Researcher: The target is 3-hydroxyacyl-ACP dehydratase from Mucilaginibacter.

Target sequence: MKYPEILLFIPQKQPFVMVDELLNADGPDTQTVFTVSAENVFIVNGRFTEGGLMENMAQTAAAGLGYHNSIKNGAISKGFIGSVKNFEVFDLPRIAEKLITDVRIVEKVLNATIISGVVRSNGNLVAQCEMNVYIDQ

Starting binder sequence: MYTRRFDSDDLNILFQIIQLLHKLLSNGSGDPEENKKIIKAIVKLLRKYHKRKKKNNSFFEAIIKTLRLLVEDFEDDDDVEEFSAAILEDFDDD

This is the structural model for those sequences.
């Protein structure tokens, strides 16, 4: 009904999955939701740490690219992260917080897509970065 | 307020650790020798990062926590045990 299962479009598997669901991928932007679980591998002292936030944005970008490429080509595709830049963290979310992550295509260069990502919790900025994403052939 | 910015060298180390951790955790009960090599690679990168920073940070602690849970499945590996112990003792609370 909404979007297909997000795991179809990323290479990560549990317990390393840091996104729950695609909320919006109709346009060039992708949005996901993720609820911080107490059992998550990146929890320290009740907080979701920087590695998890990086993966949350990376997996959102990969999912968006994989979904869009799948629509374009008619076959399931997975997005992959090549690099991350300008990674900043402003807050470490608590267990049970819901993270809304937005990624936007900034530019396409050769076979790679440059994407900016932003993570928010309750409307407050939590983290941001820029990423290089591509489809592995 | 909490604000953490990663310079390009730190971010490169962080990204490599995350990729290796993903590979390790996704293997499940895969080849023990391959998993051991991945653990050693992660420990080497953690030592490189620790040498640069000297201060505790939550990402560093999360990686160490994850590795400690997995070490019980590995045989005596002096590099992993020594580094894990040194990292915990060297964490500065200044």
């Amino acid at each position: 009904m909404k979007y297909p299962e997000i795991l179809l479009f990323i290479p990560q598997k549990q317990p390393f999955v840091m996104v729950d669901e695609l909320l919006n991928a109709d346009g060039p932007d992708t949005q996901t939701v993720f609820t911080v679980s107490a059992e998550n591998v990146f929890i320290v002292n009740g907080r979701f740490t920087e590695g998890g936030l990086m993966e949350n944005m990376a997996q959102t970008a990969a999912a968006g690219l994989g979904y869009h490429n799948s629509i374009k080509n008619g076959a399931i595709s997975k997005g992959f992260i090549g690099s991350v830049k300008n990674f900043e963290v402003f807050d470490l979310p608590r267990i049970a917080e819901k993270l809304i992550t937005d990624v936007r295509i900034v530019e396409k260069v050769l076979n790679a897509t440059i994407i900016s990502g932003v993570v928010r919790s309750n409307g407050n900025l939590v983290a941001q970065c820029e990423m290089n994403v591509y489809i592995d052939q | 307020m909490y604000t953490r910015r990663f310079d390009s060298d730190d971010l490169n180390i962080l990204f490599q650790i995350i990729q290796l951790l993903h590979k390790l955790l996704s293997n499940g009960s895969g080849d023990p020798e391959e998993n051991k090599k991945i653990i050693k690679a992660i420990v080497k990168l953690l030592r490189k990062y620790h040498k640069r920073k000297k201060k505790n940070n939550s990402f560093f602690e999360a990686i160490i926590k994850t590795l400690r849970l997995l070490v019980e499945d590995f045989e005596d590996d002096d590099d992993v045990e020594e580094f894990s112990a040194a990292i915990l003792e060297d964490f500065d609370d200044d």

Modeller: All the structures and outcomes here are computed predictions, and none has been tested by experiment.

Researcher: The binder's L14, in helix 1, rests against the target's M54 and F87. Does the L14→H variant represent an improvement in predicted binding?

Modeller: No, a regression. H14 keeps M54 and hydrogen-bonds to the target's E55, but loses F87, and neighbouring binder residues lose contacts too. The new bond probably cannot repay putting a polar ring in a greasy spot.

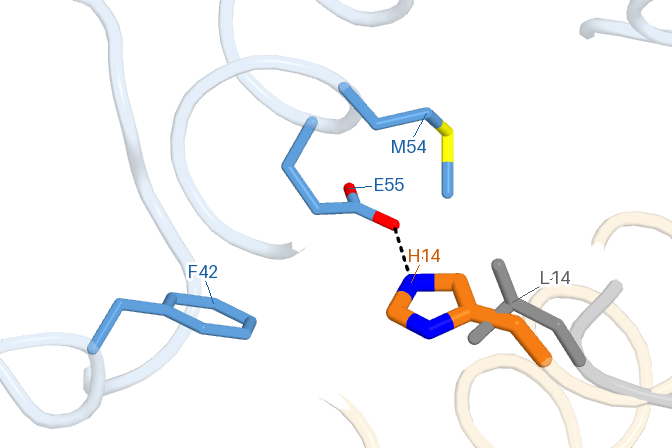
L14→H near the target's F42, M54 and E55, with the old binder laid onto the new pose, the old side chain gray, the new one orange and target residues blue. The close-ups each come from a single predicted structure, whose polar contacts are dashed; the text follows the consensus of the predictions, so the two can differ.

Researcher: Binder L11, on the same helix, lies against the target's V84, K85 and F87. Does L11→A give better predicted affinity than the template, our best design so far?

Modeller: No, about equal affinity. Alanine only grazes the target's M54, V84 and F87, so leucine's bulk seems dispensable here.

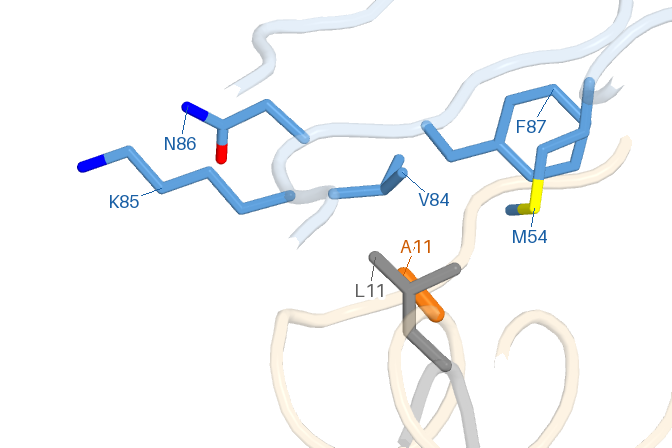
L11→A with the target's M54, V84, K85 and F87.

Researcher: Binder F15 covers the target strand from I81 to V84, and binder A62, in helix 3, touches the target's F42. Tell me whether F15→L with A62→D improves modelled affinity.

Modeller: No, it drops. L15 loses the target's G82. D62 gives up F42 and hydrogen-bonds to the target's T49, but sits near the like charge of E50. Repulsion or reduced strand coverage could be responsible.

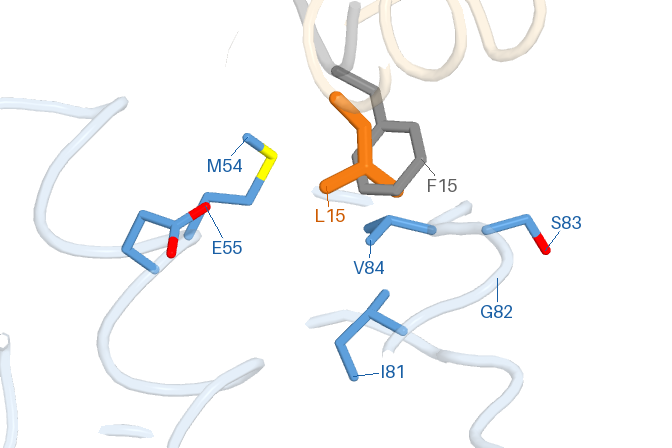
F15→L with the target's I81, G82, S83 and V84.

Researcher: Binder T66, in helix 3, hydrogen-bonds to the backbone of the target's V41. Is T66→I an improvement in predicted binding?

Modeller: Yes, an improvement, and it becomes the template. Isoleucine gives up that bond and nestles against the target's V41 and F42, while binder S26 gains a bond to the backbone of the target's K13. Burying those nonpolar side chains is probably worth more than threonine's hydroxyl.

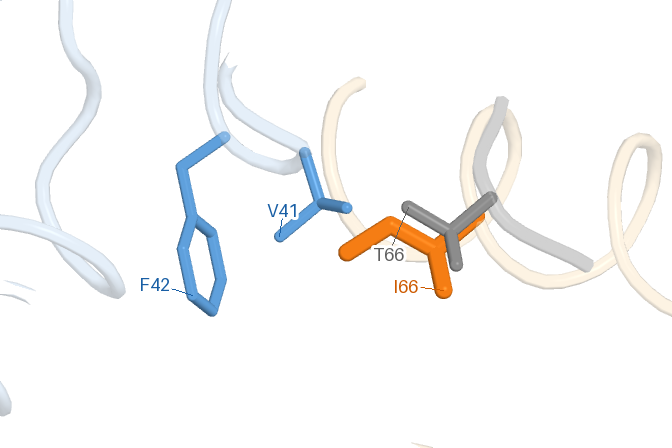
T66→I with the target's V41 and F42.

Researcher: Binder R4, in the opening loop, touches the target's E50 and pairs backbones with V89. Binder L25, in helix 1, meets the target's P15 and F16. Do R4→I and L25→N give better predicted affinity than the template?

Modeller: Yes, better affinity, and both carry forward. I4 leaves E50 but keeps the backbone pairing. N25 stays against F16 and hydrogen-bonds to the backbone of the target's Q14. Binder H22 also gains a bond to the target's E55, though S26 loses its bond. An amide suits exposed loop backbone, but neither change can take the credit alone.

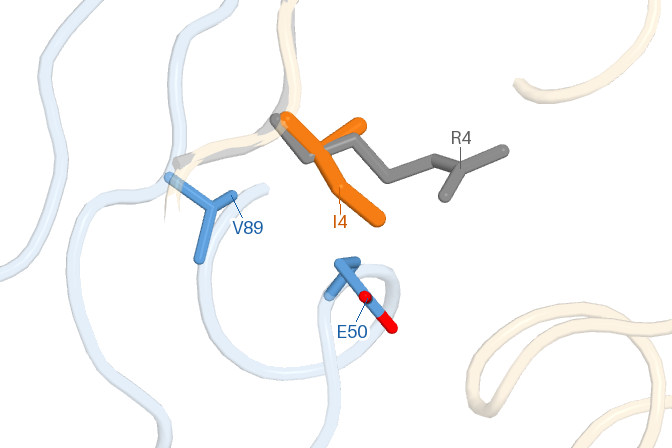
R4→I with the target's E50 and V89.

Researcher: In helix 1, binder L21 touches the target's F16, while S26 has no lasting contact. Tell me whether L21→M with S26→D improves computed affinity.

Modeller: Yes, it improves, and this is the new template. M21 keeps F16, D26 meets the target's K13, and binder F59 now reaches the target's M54 and F87. Flexible methionine may fit the ring better, and aspartate may suit the nearby lysine, although no salt bridge appears. Their contributions cannot be separated.

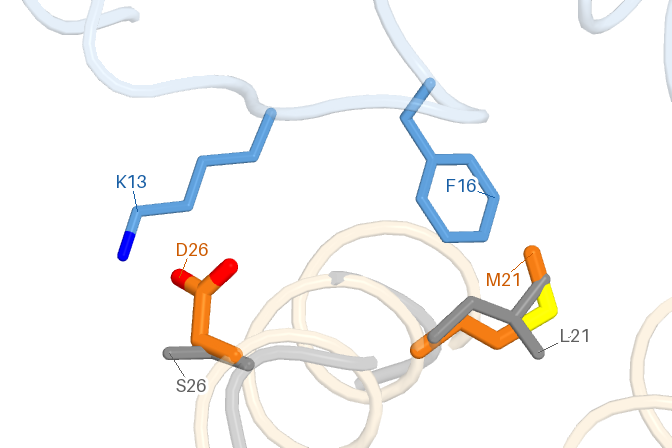
L21→M and S26→D with the target's K13 and F16.

Researcher: Binder F15 now touches the target's M54 as well as I81 to V84. Binder S58, in helix 3, touches the target's T49 and hydrogen-bonds to E50. Does F15→W with S58→W represent an improvement in predicted binding?

Modeller: No, a regression. W15 reaches the target's A58 but leaves G82 and S83. W58 lies against the target's R47, T49 and L92, without the E50 bond. Either large ring may disturb the fit, and the lost bond could also matter.

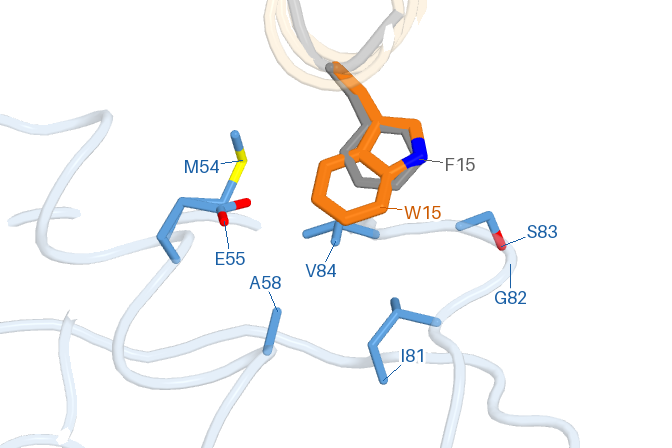
F15→W with the target's M54, A58 and I81 to V84.

Researcher: Binder L11 still lies against the target's V84, K85 and F87. Binder H22 touches the target's Q12 and F16 and bonds to E55. Do L11→A and H22→Q give better modelled affinity than the template?

Modeller: No, about equal affinity. A11 retains only V84, while Q22 keeps F16 and the E55 bond. Binder F59 loses some packing, but binder N12 gains a bond to the V84 backbone. Glutamine can apparently fill histidine's hydrogen-bonding role.

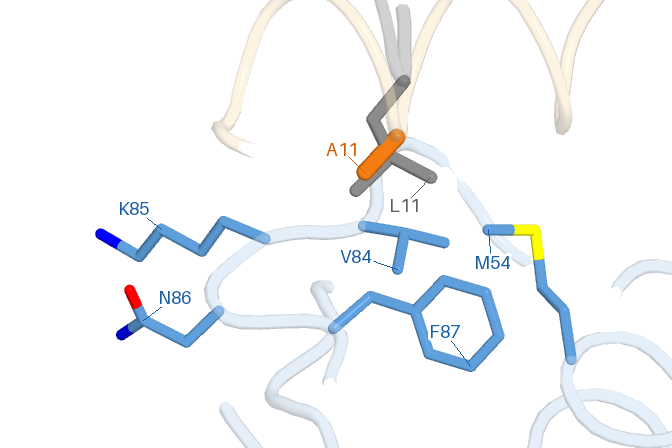
L11→A with the target's V84, K85 and F87.

Researcher: Tell me whether S58→D alone improves predicted affinity, given that the binder's serine touches the target's T49 and bonds to E50.

Modeller: No, it drops. D58 keeps T49 but loses the bond, and binder F59 slips off the target's M54 and F87. Serine's hydroxyl can donate a hydrogen bond to glutamate, whereas a charged aspartate cannot and probably repels it.

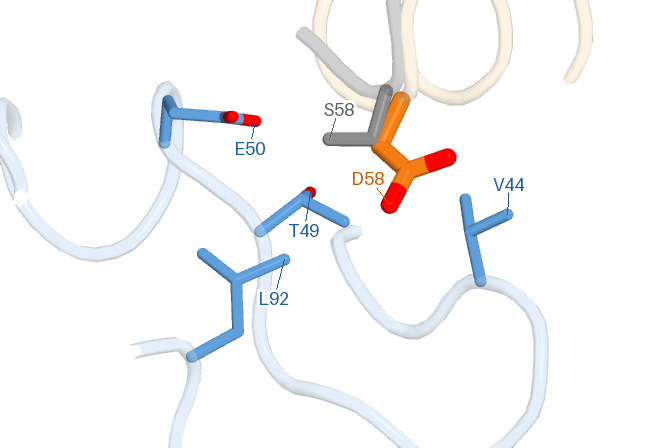
S58→D with the target's V44, T49, E50 and L92.

Researcher: Next come L11→R, where the binder touches the target's V84, K85 and F87, and L70→K, where helix 3 meets the target's F16. Is this variant an improvement in predicted binding?

Modeller: No, a large regression. R11 keeps leucine's partners and adds a bond to the V84 backbone, but K70 makes no lasting target contact. Losing nonpolar cover on F16 is a plausible cause, though arginine's charge near K85 could also hurt.

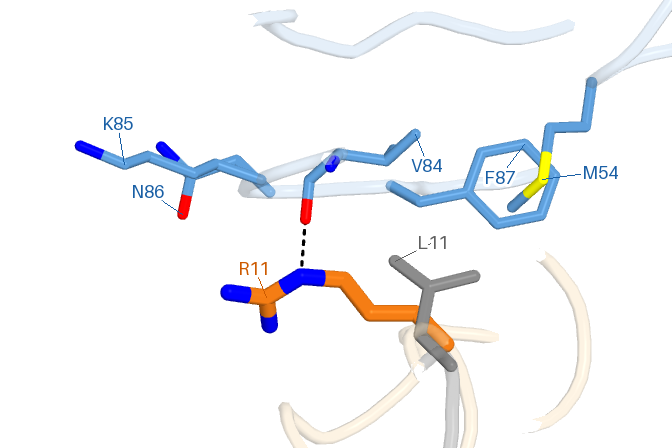
L11→R with the target's V84, K85 and F87.

Researcher: Binder T3, in the opening loop, leans on the target's F90. Does T3→V give better computed affinity than the template?

Modeller: No, about equal affinity. Valine has much the same shape and also leans on F90, so the hydroxyl seems unimportant.

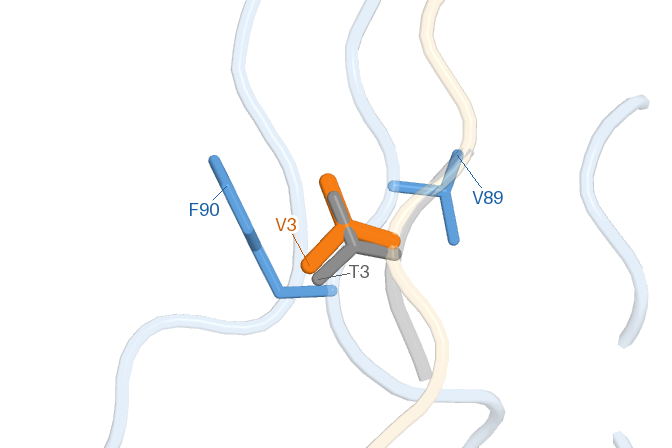
T3→V with the target's V89 and F90.

Researcher: Binder F59, in helix 3, contacts the target's E50, G51, M54 and F87, and its backbone bonds to E50. Tell me whether F59→Y improves predicted affinity.

Modeller: No, it drops. Tyrosine keeps the backbone bond and the E50 and G51 contacts, but loses M54 and F87. Its hydroxyl probably fits poorly against that nonpolar pair.

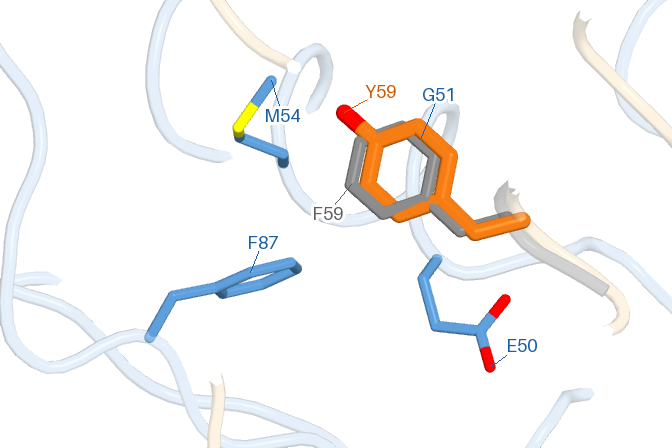
F59→Y with the target's E50, G51, M54 and F87.

Researcher: With the template's F59 touching those same target residues, does F59→H represent an improvement in modelled binding?

Modeller: No, a regression. Histidine touches only E50 and loses the backbone bond. Binder L14 and I18 pick up the target's M54, evidently without compensating. Like tyrosine, this result suggests the site prefers a wholly nonpolar ring.

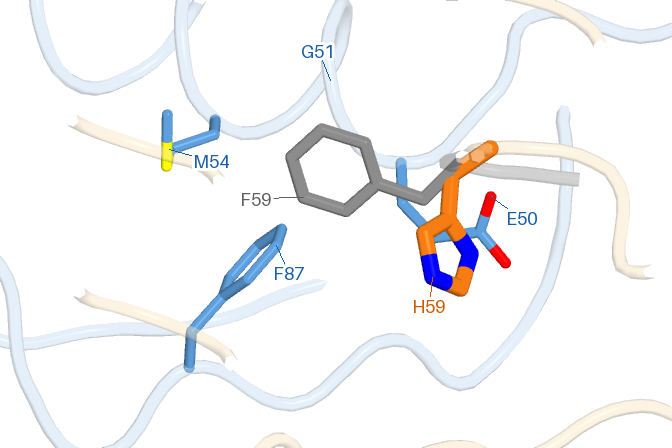
F59→H with the target's E50, G51, M54 and F87.

Researcher: Binder F6, in the opening loop, touches the target's E50 and F87 and pairs backbones with F87. Binder M21 touches the target's F16. Do F6→V and M21→I give better predicted affinity than the template?

Modeller: No, far poorer affinity. V6 keeps its F87 interactions but loses E50, I21 still touches F16, and binder F59 leaves the target's M54 and F87. Valine may be too small, or branched isoleucine may sit badly in the helix. The contacts don't account well for so large a fall.

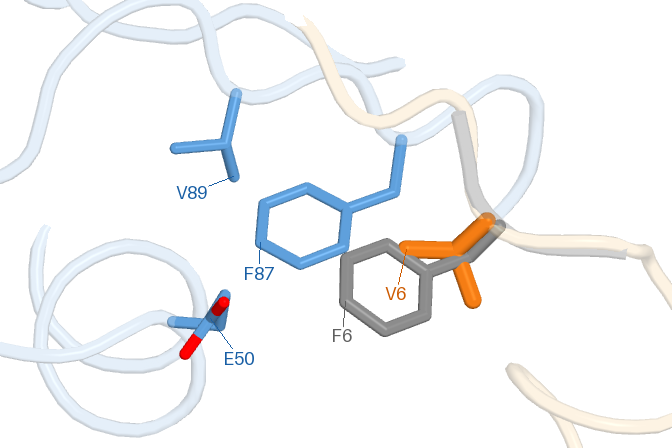
F6→V with the target's E50, F87 and V89.

Researcher: Binder Y2 hydrogen-bonds to the target's E50 and lies along V89 to L92, while binder L11 touches the target's V84, K85 and F87. Tell me whether Y2→R with L11→D improves computed affinity.

Modeller: No, it drops sharply. R2 loses the E50 bond and only brushes V89, F90 and D91. D11 leaves V84 but bonds to the backbone of the target's N86 and F87. Losing the aromatic anchor may be costly, and so may partly burying aspartate. Position 11 tolerates alanine, but that doesn't show it tolerates charge.

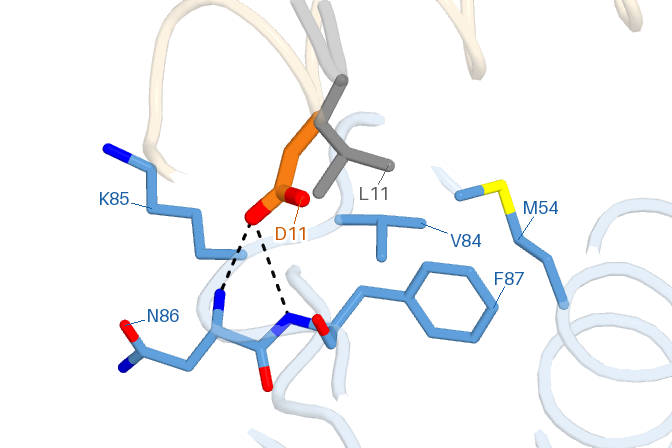
L11→D with the target's V84, K85, N86 and F87.

Researcher: Binder I4 pairs backbones with the target's V89. Binder F6 does so with the target's F87, and touches both F87 and E50. Is I4→L with F6→I an improvement in predicted binding?

Modeller: No, it is neither better nor worse. I6 touches F87 but loses E50 and its backbone pairing, while L4 keeps its own pairing and picks up E50. Binder Y2 shifts to the target's E88, and binder T3 gains a backbone bond to V89. The loop seems to compensate by rearranging, so position 6 need not always be aromatic.

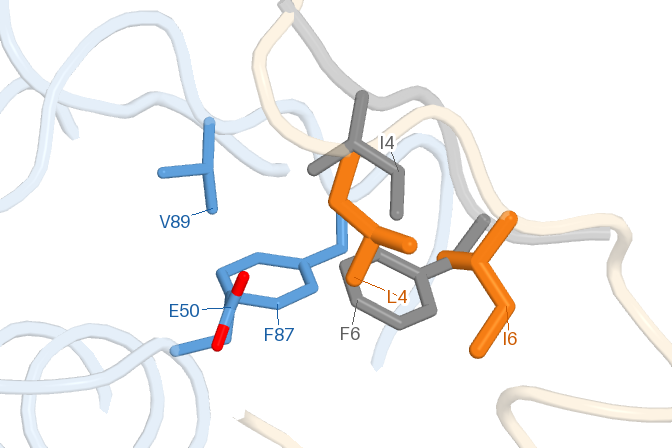
I4→L and F6→I with the target's E50, F87 and V89.

Researcher: The template's I4 meets the target only through that backbone bond to V89. Does I4→V give better predicted affinity?

Modeller: No, about equal affinity. Valine keeps the bond, which probably matters more here than side-chain size.

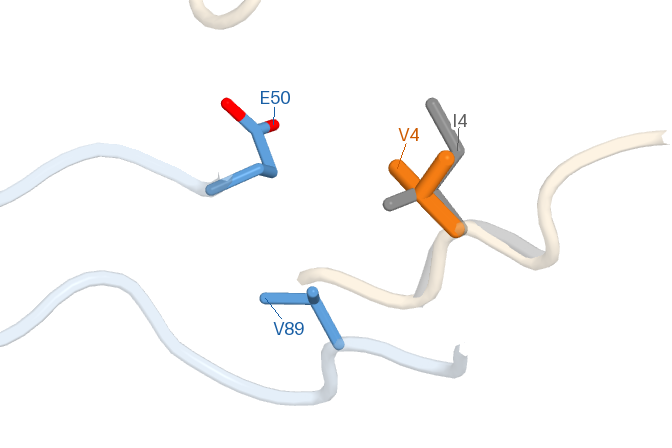
I4→V with the target's E50 and V89.

Researcher: Which design comes out best overall?

Modeller: The one carrying R4→I, L21→M, L25→N, S26→D and T66→I. It is predicted to bind far better than the start, with a confidently modelled interface.

Final binder sequence: MYTIRFDSDDLNILFQIIQLMHKLNDNGSGDPEENKKIIKAIVKLLRKYHKRKKKNNSFFEAIIKILRLLVEDFEDDDDVEEFSAAILEDFDDD

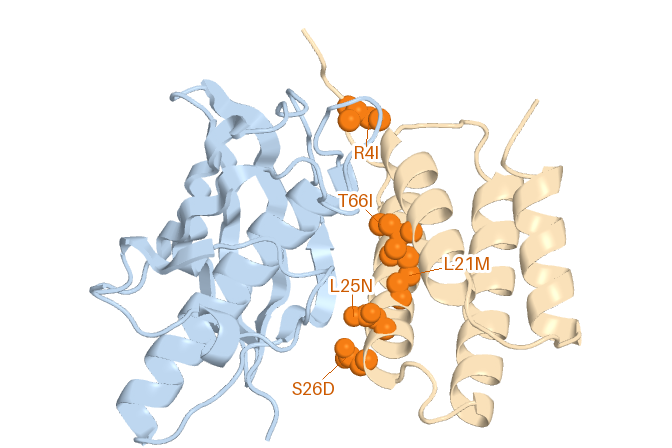
The final complex, with the target pale blue, the binder pale orange and side chains that differ from the start as orange spheres.

Researcher: What does this target want from a binder?

Modeller: The predictions favor nonpolar cover over the target's F16, V41, F42, M54 and F87. On the binder, that means isoleucine at 66, phenylalanine at 59 and leucine at 14. The best design also has F15 across the target's I81 to V84, and M21 and L70 against F16, though evidence for those comes from paired changes.

Around that core, they favor well-matched polar groups: binder S58 bonding to the target's E50, histidine or glutamine at 22 for the target's E55, and possibly N25 and D26 beside the target's K13 to F16 loop. The binder's opening loop follows the backbone of the target's F87 to V89, with Y2 and F6 as likely anchors. Binder positions 3 and 4 accept similar nonpolar replacements, and 11 accepts alanine.

The predictions disfavor polar rings at binder positions 14 and 59, and acidic side chains near the target's E50. With less certainty about which change is responsible, they also discourage charges at 2, 11 and 70, tryptophans at 15 and 58, and valine at 6 with isoleucine at 21.